Biochemist: The target is a YbaB/EbfC family DNA-binding protein from Nocardia.

Target sequence: MIESMDDLEGLVRRQLYRMQGFSEDVARVRAREVSEDGAIAVEVDGNGALRNLEFSGDISRMSPEEFERVLVDTANAAAQQAFARLSELITDFNGERSEQVGG

Starting minibinder: MSLEFTIKINAPLDPEEVAAIEEAVEKAVREFLGEDGDGELAAAIARAIRRLLRQSAANGSDDDVEVTFRAEGEDD

Predicted starting complex, target first:
Amino acid sequence: MIESMDDLEGLVRRQLYRMQGFSEDVARVRAREVSEDGAIAVEVDGNGALRNLEFSGDISRMSPEEFERVLVDTANAAAQQAFARLSELITDFNGERSEQVGG
Amino acid sequence: MSLEFTIKINAPLDPEEVAAIEEAVEKAVREFLGEDGDGELAAAIARAIRRLLRQSAANGSDDDVEVTFRAEGEDD
């Protein structure tokens, strides 16, 4: 009984360490996207939250509407890259590498 | 000659900080564009950045955000 409780505690503690390591891996996710003209670059984390915005002097050639569209499109592209990397981490964390086809 | 402005924005942002950031960003953009810059463009850039920052805050990140403006000469 006591050994069974210690075994359960060990399993829980090991799972907690796996979850903490996964959380740290997610925290390291970054994705960066640059607009086609190079005037706008966006970097996001694994949540799609902004980390860095970079603008060149070429933004002065844009209309207000064009600037907003390009910025949003670039940010969305960066977020999509970050989410794809996060999806890969989740798959690896769950161990769902299905190389075997269950018959 | 290269000129670079970087603005560091602490997260998480509350609504009052977001409004103050828009004003600070507009001032920085006006300086970056120079005296020949369009004031309406500077304001629009600041508004667009504010909207994006608000969207980012809704995603729950606590990370700081850096916004950099780099003048002509050397952009990579």

Structural biologist: Every structure and outcome here is a model's prediction, plausible but not checked by measurement.

Biochemist: The first trial swaps Asn59 to Lys in the binder's second helix, where Asn grazes target Asn47, Gly48 and Ala49. Is that bad news for predicted binding?

Structural biologist: No, it's good news, and this becomes the baseline. Lys lies against Gly48 and Ala49 and hydrogen-bonds to the Gly48 backbone, probably helped by its longer reach.

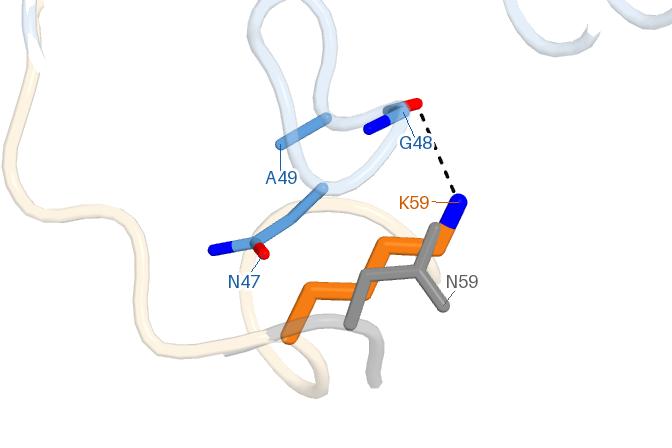
Asn59 to Lys beside target Asn47, Gly48 and Ala49, with the old side chain gray, the new orange and the target blue. Here and below, any dashes link polar atoms that lie close in one sampled model; the text follows the consensus of the predictions, so the two can differ.

Biochemist: Consider Lys59 to Met with Phe69 to Tyr. Lys holds that target loop, while Phe, in the binder's second strand, contacts target Phe55 and Ile59. Does predicted binding rise, fall or hold?

Structural biologist: It falls sharply, and the model finds no reliable placement. Met cannot donate that hydrogen bond, and Tyr brings a hydroxyl to a greasy patch; either could matter.

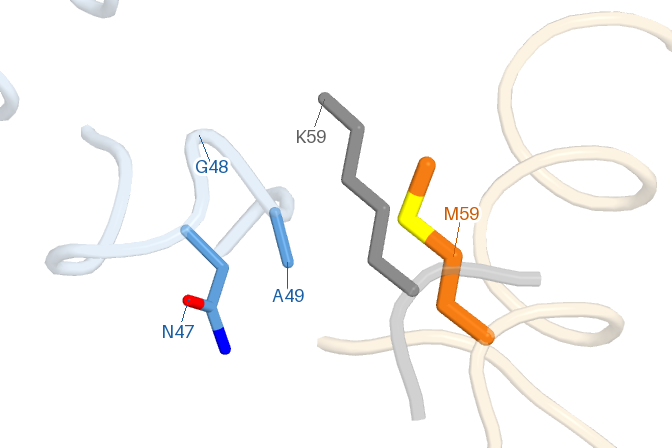
Lys59 to Met, overlaid on the earlier pose, near target Asn47, Gly48 and Ala49.

Biochemist: Phe32, in the binder's first helix, covers target Ser56, Gly57 and Ile59. Is the binder predicted to bind better with Phe32 to Leu?

Structural biologist: No, worse. Leu keeps Gly57 and Ile59 but loses Ser56, suggesting that this surface suits a broad ring.

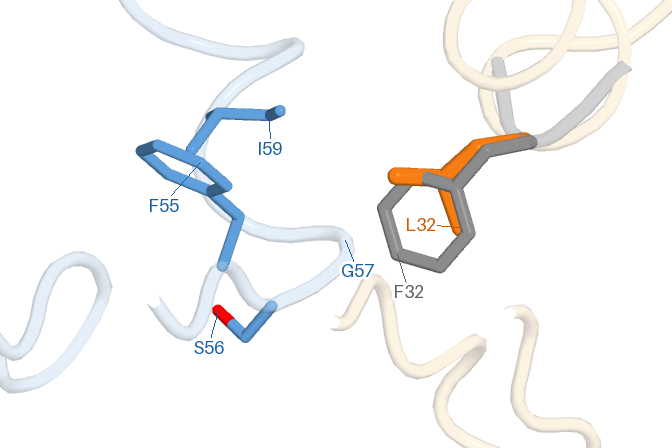
Phe32 to Leu near target Phe55, Ser56, Gly57 and Ile59.

Biochemist: Glu40, in the binder's second helix, just brushes target Pro64. Does Glu40 to Asp enhance predicted affinity over the baseline?

Structural biologist: No, it's comparable, so Glu stays. Asp keeps the charge and is just as peripheral.

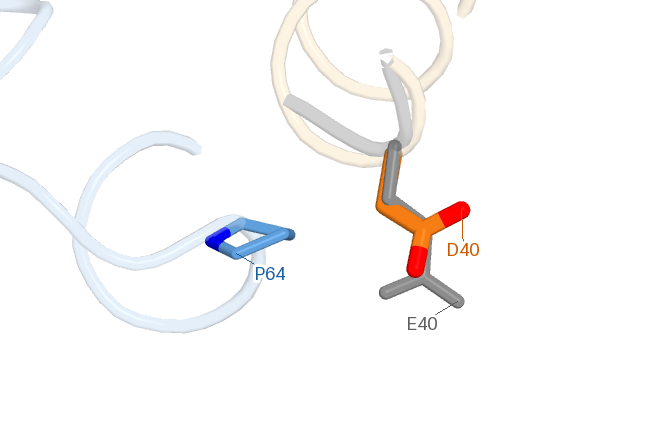
Glu40 to Asp near target Pro64.

Biochemist: The binder's Arg70 pairs its backbone with target Phe55 and Gly57. Is Arg70 to Trp expected to be bad news for binding?

Structural biologist: Neither good nor bad, and Arg stays. Trp adds contact with target Ser56, but the backbone hydrogen bonds persist and probably matter more.

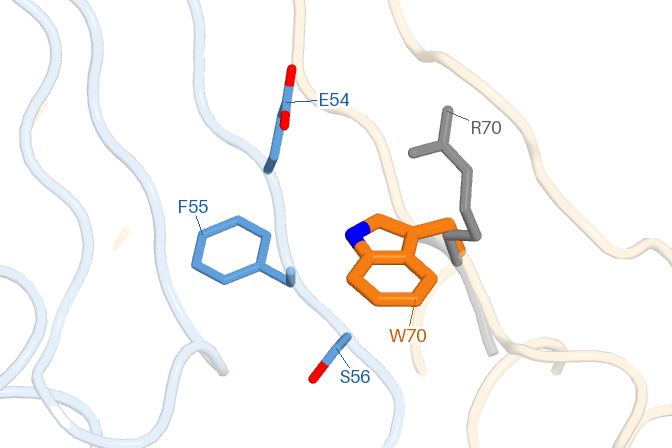
Arg70 to Trp beside target Glu54, Phe55 and Ser56.

Biochemist: Consider Lys59 to Met alone, at the binder's contact with target Gly48 and Ala49. Does it raise, lower or preserve predicted binding?

Structural biologist: It lowers it. Met touches both residues but lacks the hydrogen bond, which likely explains Lys's advantage. The earlier pair fared much worse, implicating Tyr69, alone or in combination.

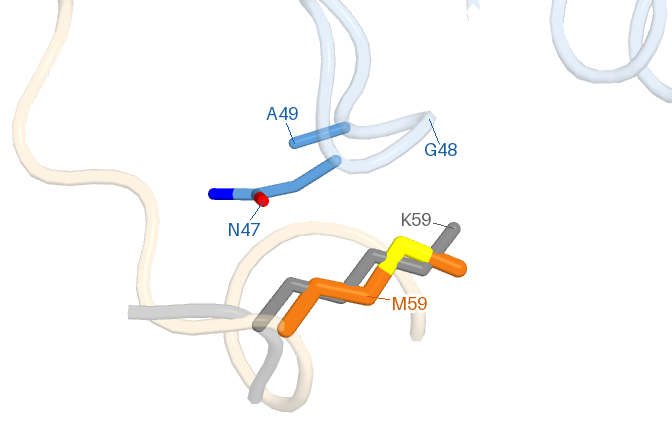
Lys59 to Met beside target Asn47, Gly48 and Ala49.

Biochemist: Ala48, in the binder's second helix, touches target Phe67. Is modelled binding better with Ala48 to Met?

Structural biologist: Yes, better, and Met joins the baseline. It reaches Phe67, Glu68 and Leu71 on the target's helix, apparently filling space that Ala leaves empty.

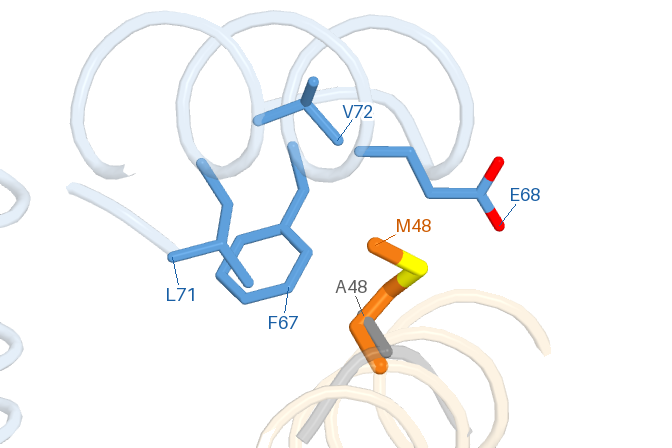
Ala48 to Met against target Phe67, Glu68, Leu71 and Val72.

Biochemist: Next come Lys8 to Gln in the binder's first strand and Gly60 to Ala in a loop. Neither original has a lasting target contact. Is predicted affinity enhanced?

Structural biologist: No, greatly diminished. Neither replacement engages the target, but the binder shifts and its Lys59 loses contact with target Gly48. The loop may need glycine's flexibility, though the swaps aren't tested separately.

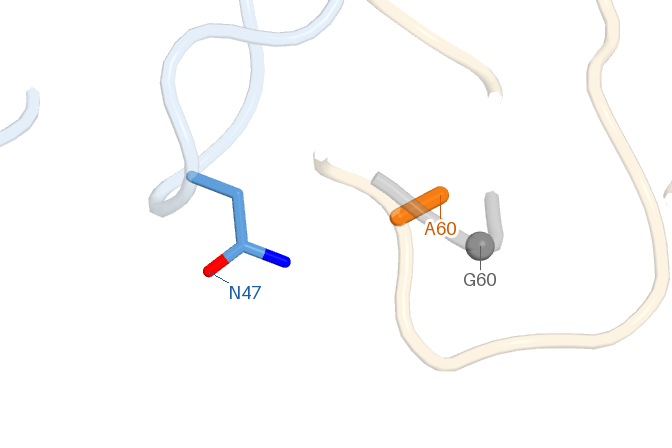
Gly60 to Ala near target Asn47.

Biochemist: Take Ala19 to Asp with Phe32 to Leu, both in the binder's first helix. Ala is off the interface; Phe covers target Ser56, Gly57 and Ile59. Bad news for predicted binding?

Structural biologist: Yes, bad news. Neither new residue holds the target, and a salt bridge gained between binder Asp63 and target Arg30 doesn't compensate. Leu32 already hurts on its own, so it is the likelier cause.

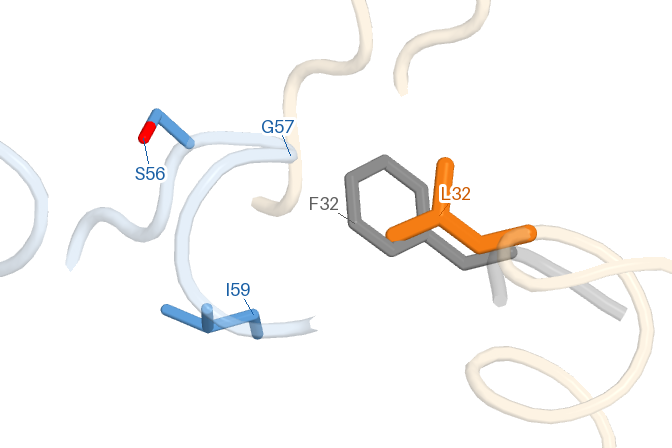
Phe32 to Leu near target Ser56, Gly57 and Ile59.

Biochemist: Consider Leu53 to Thr in the binder's second helix, where Leu skims target Leu50. Does predicted binding rise, fall or hold?

Structural biologist: It falls. Thr skims Leu50 too, so that contact explains little. A polar, beta-branched residue may suit the helix less well.

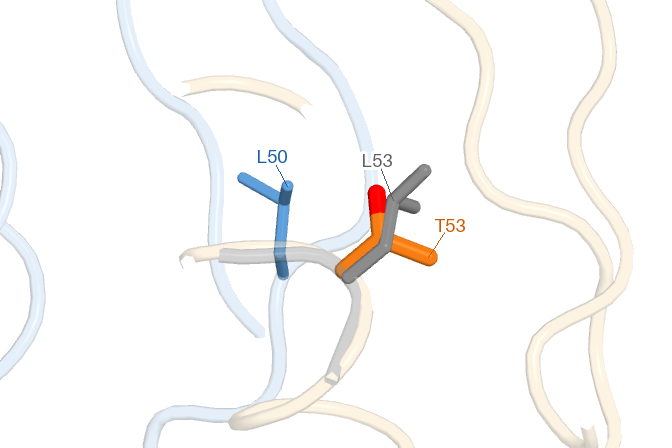
Leu53 to Thr near target Leu50.

Biochemist: Glu4, in the binder's first strand, makes no sustained target contact. Is binding expected to improve with Glu4 to Leu?

Structural biologist: No, it's worse. Leu doesn't engage the target either, and the contacts offer no explanation.

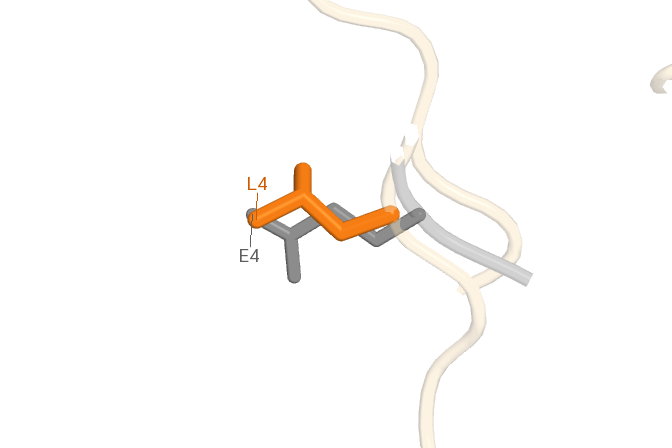
Glu4 to Leu, with no target residue close enough to draw.

Biochemist: Now the binder takes Phe69 to Leu and Arg70 to Glu. Phe contacts target Phe55 and Ile59; Arg has its backbone pairing and, in this baseline, a salt bridge to target Glu54. Is predicted affinity enhanced?

Structural biologist: No, much diminished. The pairing survives, but Leu loses Ile59 and Glu puts an acid near Glu54 in place of the bridge. Both could contribute.

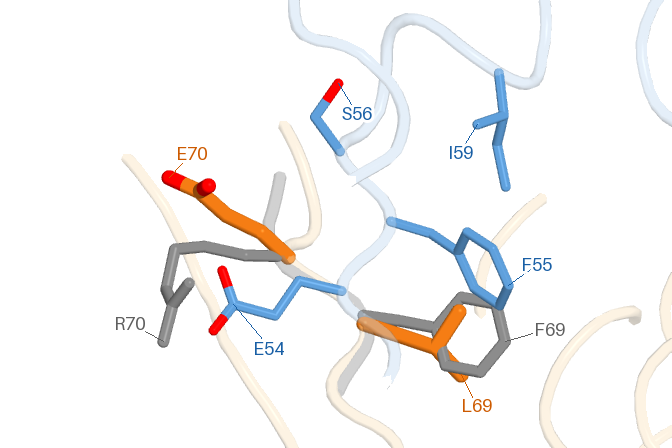
Phe69 to Leu and Arg70 to Glu beside target Glu54, Phe55, Ser56 and Ile59.

Biochemist: Leu52, in the binder's second helix, nestles against target Leu53 and Leu71. Is Leu52 to Arg bad news for modelled binding?

Structural biologist: Yes, very bad. No dependable bound arrangement emerges, probably because burying a charge among leucines is costly.

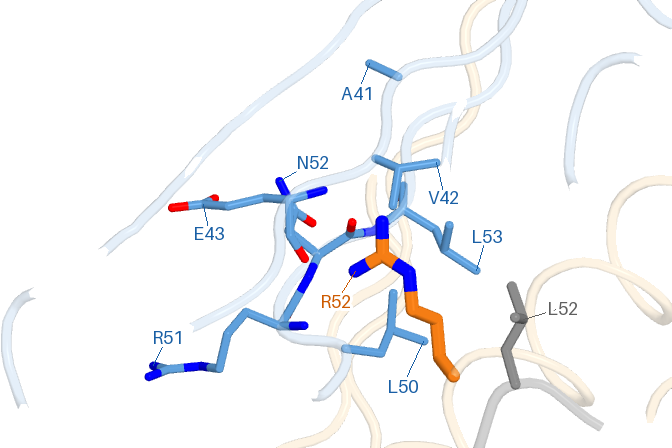
Leu52 to Arg, overlaid on the earlier pose, near target residues including Leu50, Arg51 and Leu53.

Biochemist: Consider Phe32 to Trp with Asp63 to Ser. Phe covers target Ser56, Gly57 and Ile59. Asp, in a binder loop, salt-bridges target Arg51 but sits near target Asp45. Does predicted binding rise, fall or hold?

Structural biologist: It rises, and both enter the baseline. Trp covers the same residues with a larger ring, while Ser hydrogen-bonds to Arg51 without repelling Asp45. Either or both may be responsible.

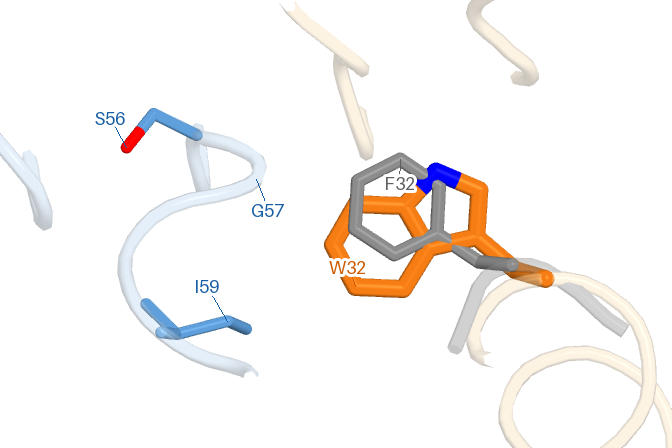
Phe32 to Trp against target Ser56, Gly57 and Ile59.

Biochemist: Phe5, in the binder's first strand, is off the interface, while its Met48 contacts target Phe67, Glu68 and Leu71. Is predicted binding better with Phe5 to Leu plus Met48 to Ile?

Structural biologist: No, far worse. Leu5 stays off the target, Ile48 misses Leu71, and binder Leu41 and Leu52 lose contacts too. Ile's shorter reach is a plausible cause, but it isn't isolated.

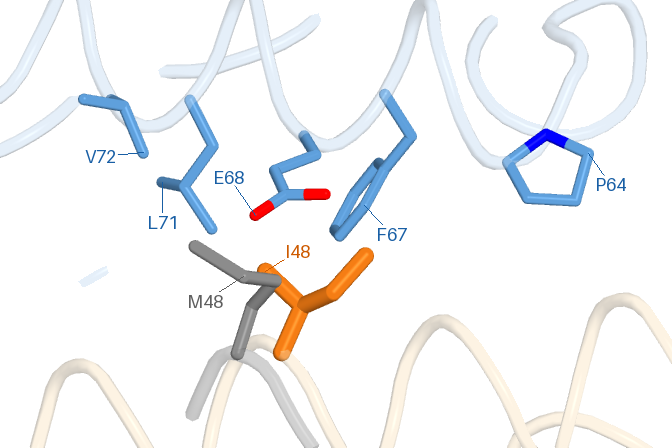
Met48 to Ile near target Pro64, Phe67, Glu68, Leu71 and Val72.

Biochemist: In the binder's second strand, Val67 contacts target Leu53 and Phe55, and Thr68 pairs with their backbone. Does Val67 to Pro with Thr68 to Arg enhance computed affinity?

Structural biologist: No, it's severely diminished. The binder repositions, with Pro against target Phe83, Arg grazing target Asn76, and its first strand pairing with the target instead. Proline lacks a backbone NH and may disrupt the second strand, though Arg could share the blame.

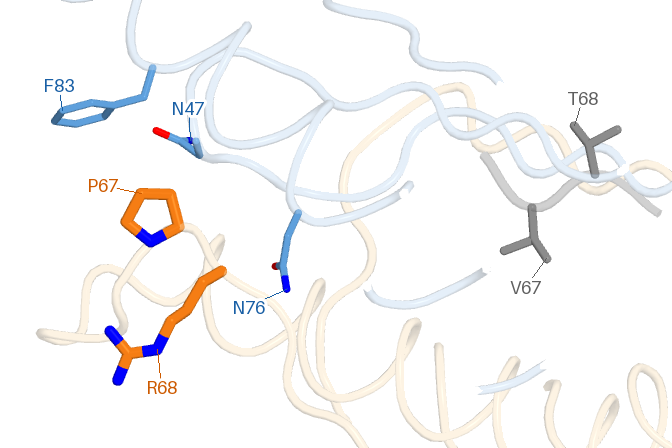
Val67 to Pro and Thr68 to Arg, with the old binder overlaid on the new pose, near target Asn47, Asn76 and Phe83.

Biochemist: Ile45, in the binder's second helix, touches target Phe67, and its Arg70 pairs with target Phe55 and Gly57. Is Ile45 to Tyr with Arg70 to His bad news for predicted binding?

Structural biologist: Yes, very bad; the model cannot place the binder with any certainty. Since position 70 tolerates Trp, I suspect crowding by Tyr45, but His isn't cleared.

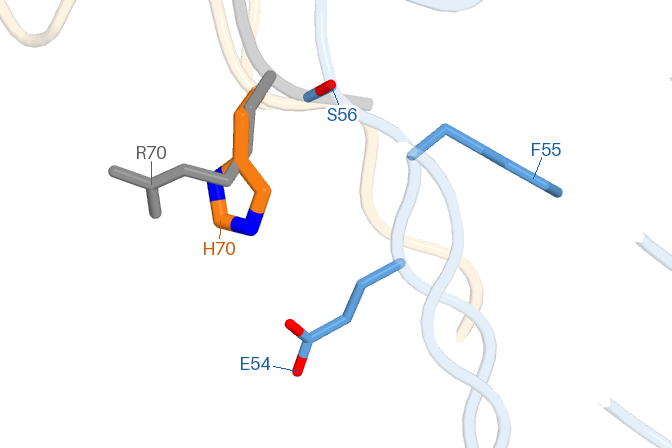
Arg70 to His near target Glu54, Phe55 and Ser56.

Biochemist: Consider Phe5 to Leu with Ala11 to Pro in a binder loop. Neither original has a persistent target contact. Does that raise, lower or preserve predicted binding?

Structural biologist: It roughly preserves it, so the baseline stands. Both remain off the interface. Leu5 being tolerated here points toward Ile48 in that earlier loss.

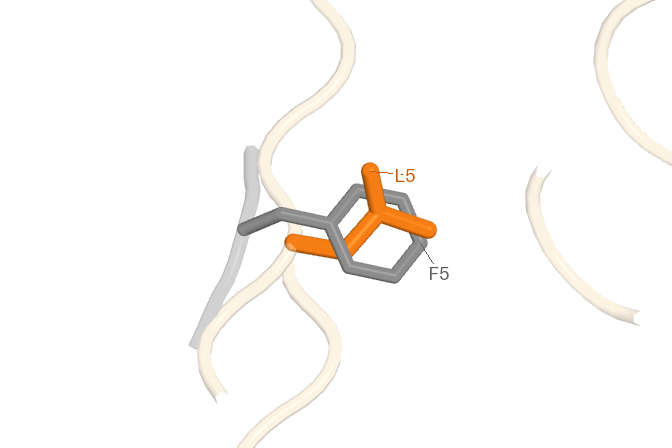
Phe5 to Leu, with no target residue close enough to draw.

Biochemist: Which design comes out best overall?

Structural biologist: The one carrying Asn59 to Lys, Ala48 to Met, Phe32 to Trp and Asp63 to Ser. It is predicted to bind far better than the start, with a confidently modelled interface.

Final sequence: MSLEFTIKINAPLDPEEVAAIEEAVEKAVREWLGEDGDGELAAAIARMIRRLLRQSAAKGSDSDVEVTFRAEGEDD

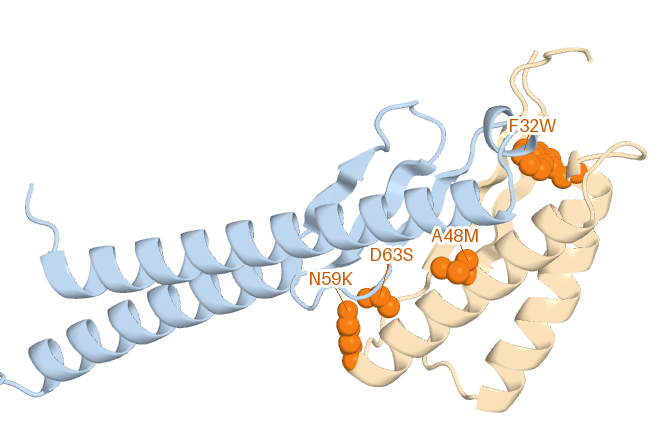
The final complex, with the target pale blue, the binder pale orange and side chains that differ from the start as orange spheres.

Biochemist: What does this target want from a binder?

Structural biologist: The predictions favor a strand, binder residues 66 to 70, paired with the target's backbone from Arg51 to Gly57. Beside it, hydrophobic side chains cover target Leu53, Phe55, Ile59, Phe67 and Leu71: Ile45, Ile49, Leu52, Val67, Phe69 and a long, flexible Met48 on the binder.

At the edges, they favor a large aromatic at binder position 32, Lys59 reaching the target's Gly48 backbone, and possibly a neutral hydrogen-bonding residue at 63 facing target Arg51.

They argue against charge at binder position 52, Leu at 32, Met at 59, Thr at 53 and Leu at 4. From paired swaps only, they also caution against proline in the pairing strand, Tyr at 45, Ile at 48, an acid at 70, and replacing Phe69 or Gly60.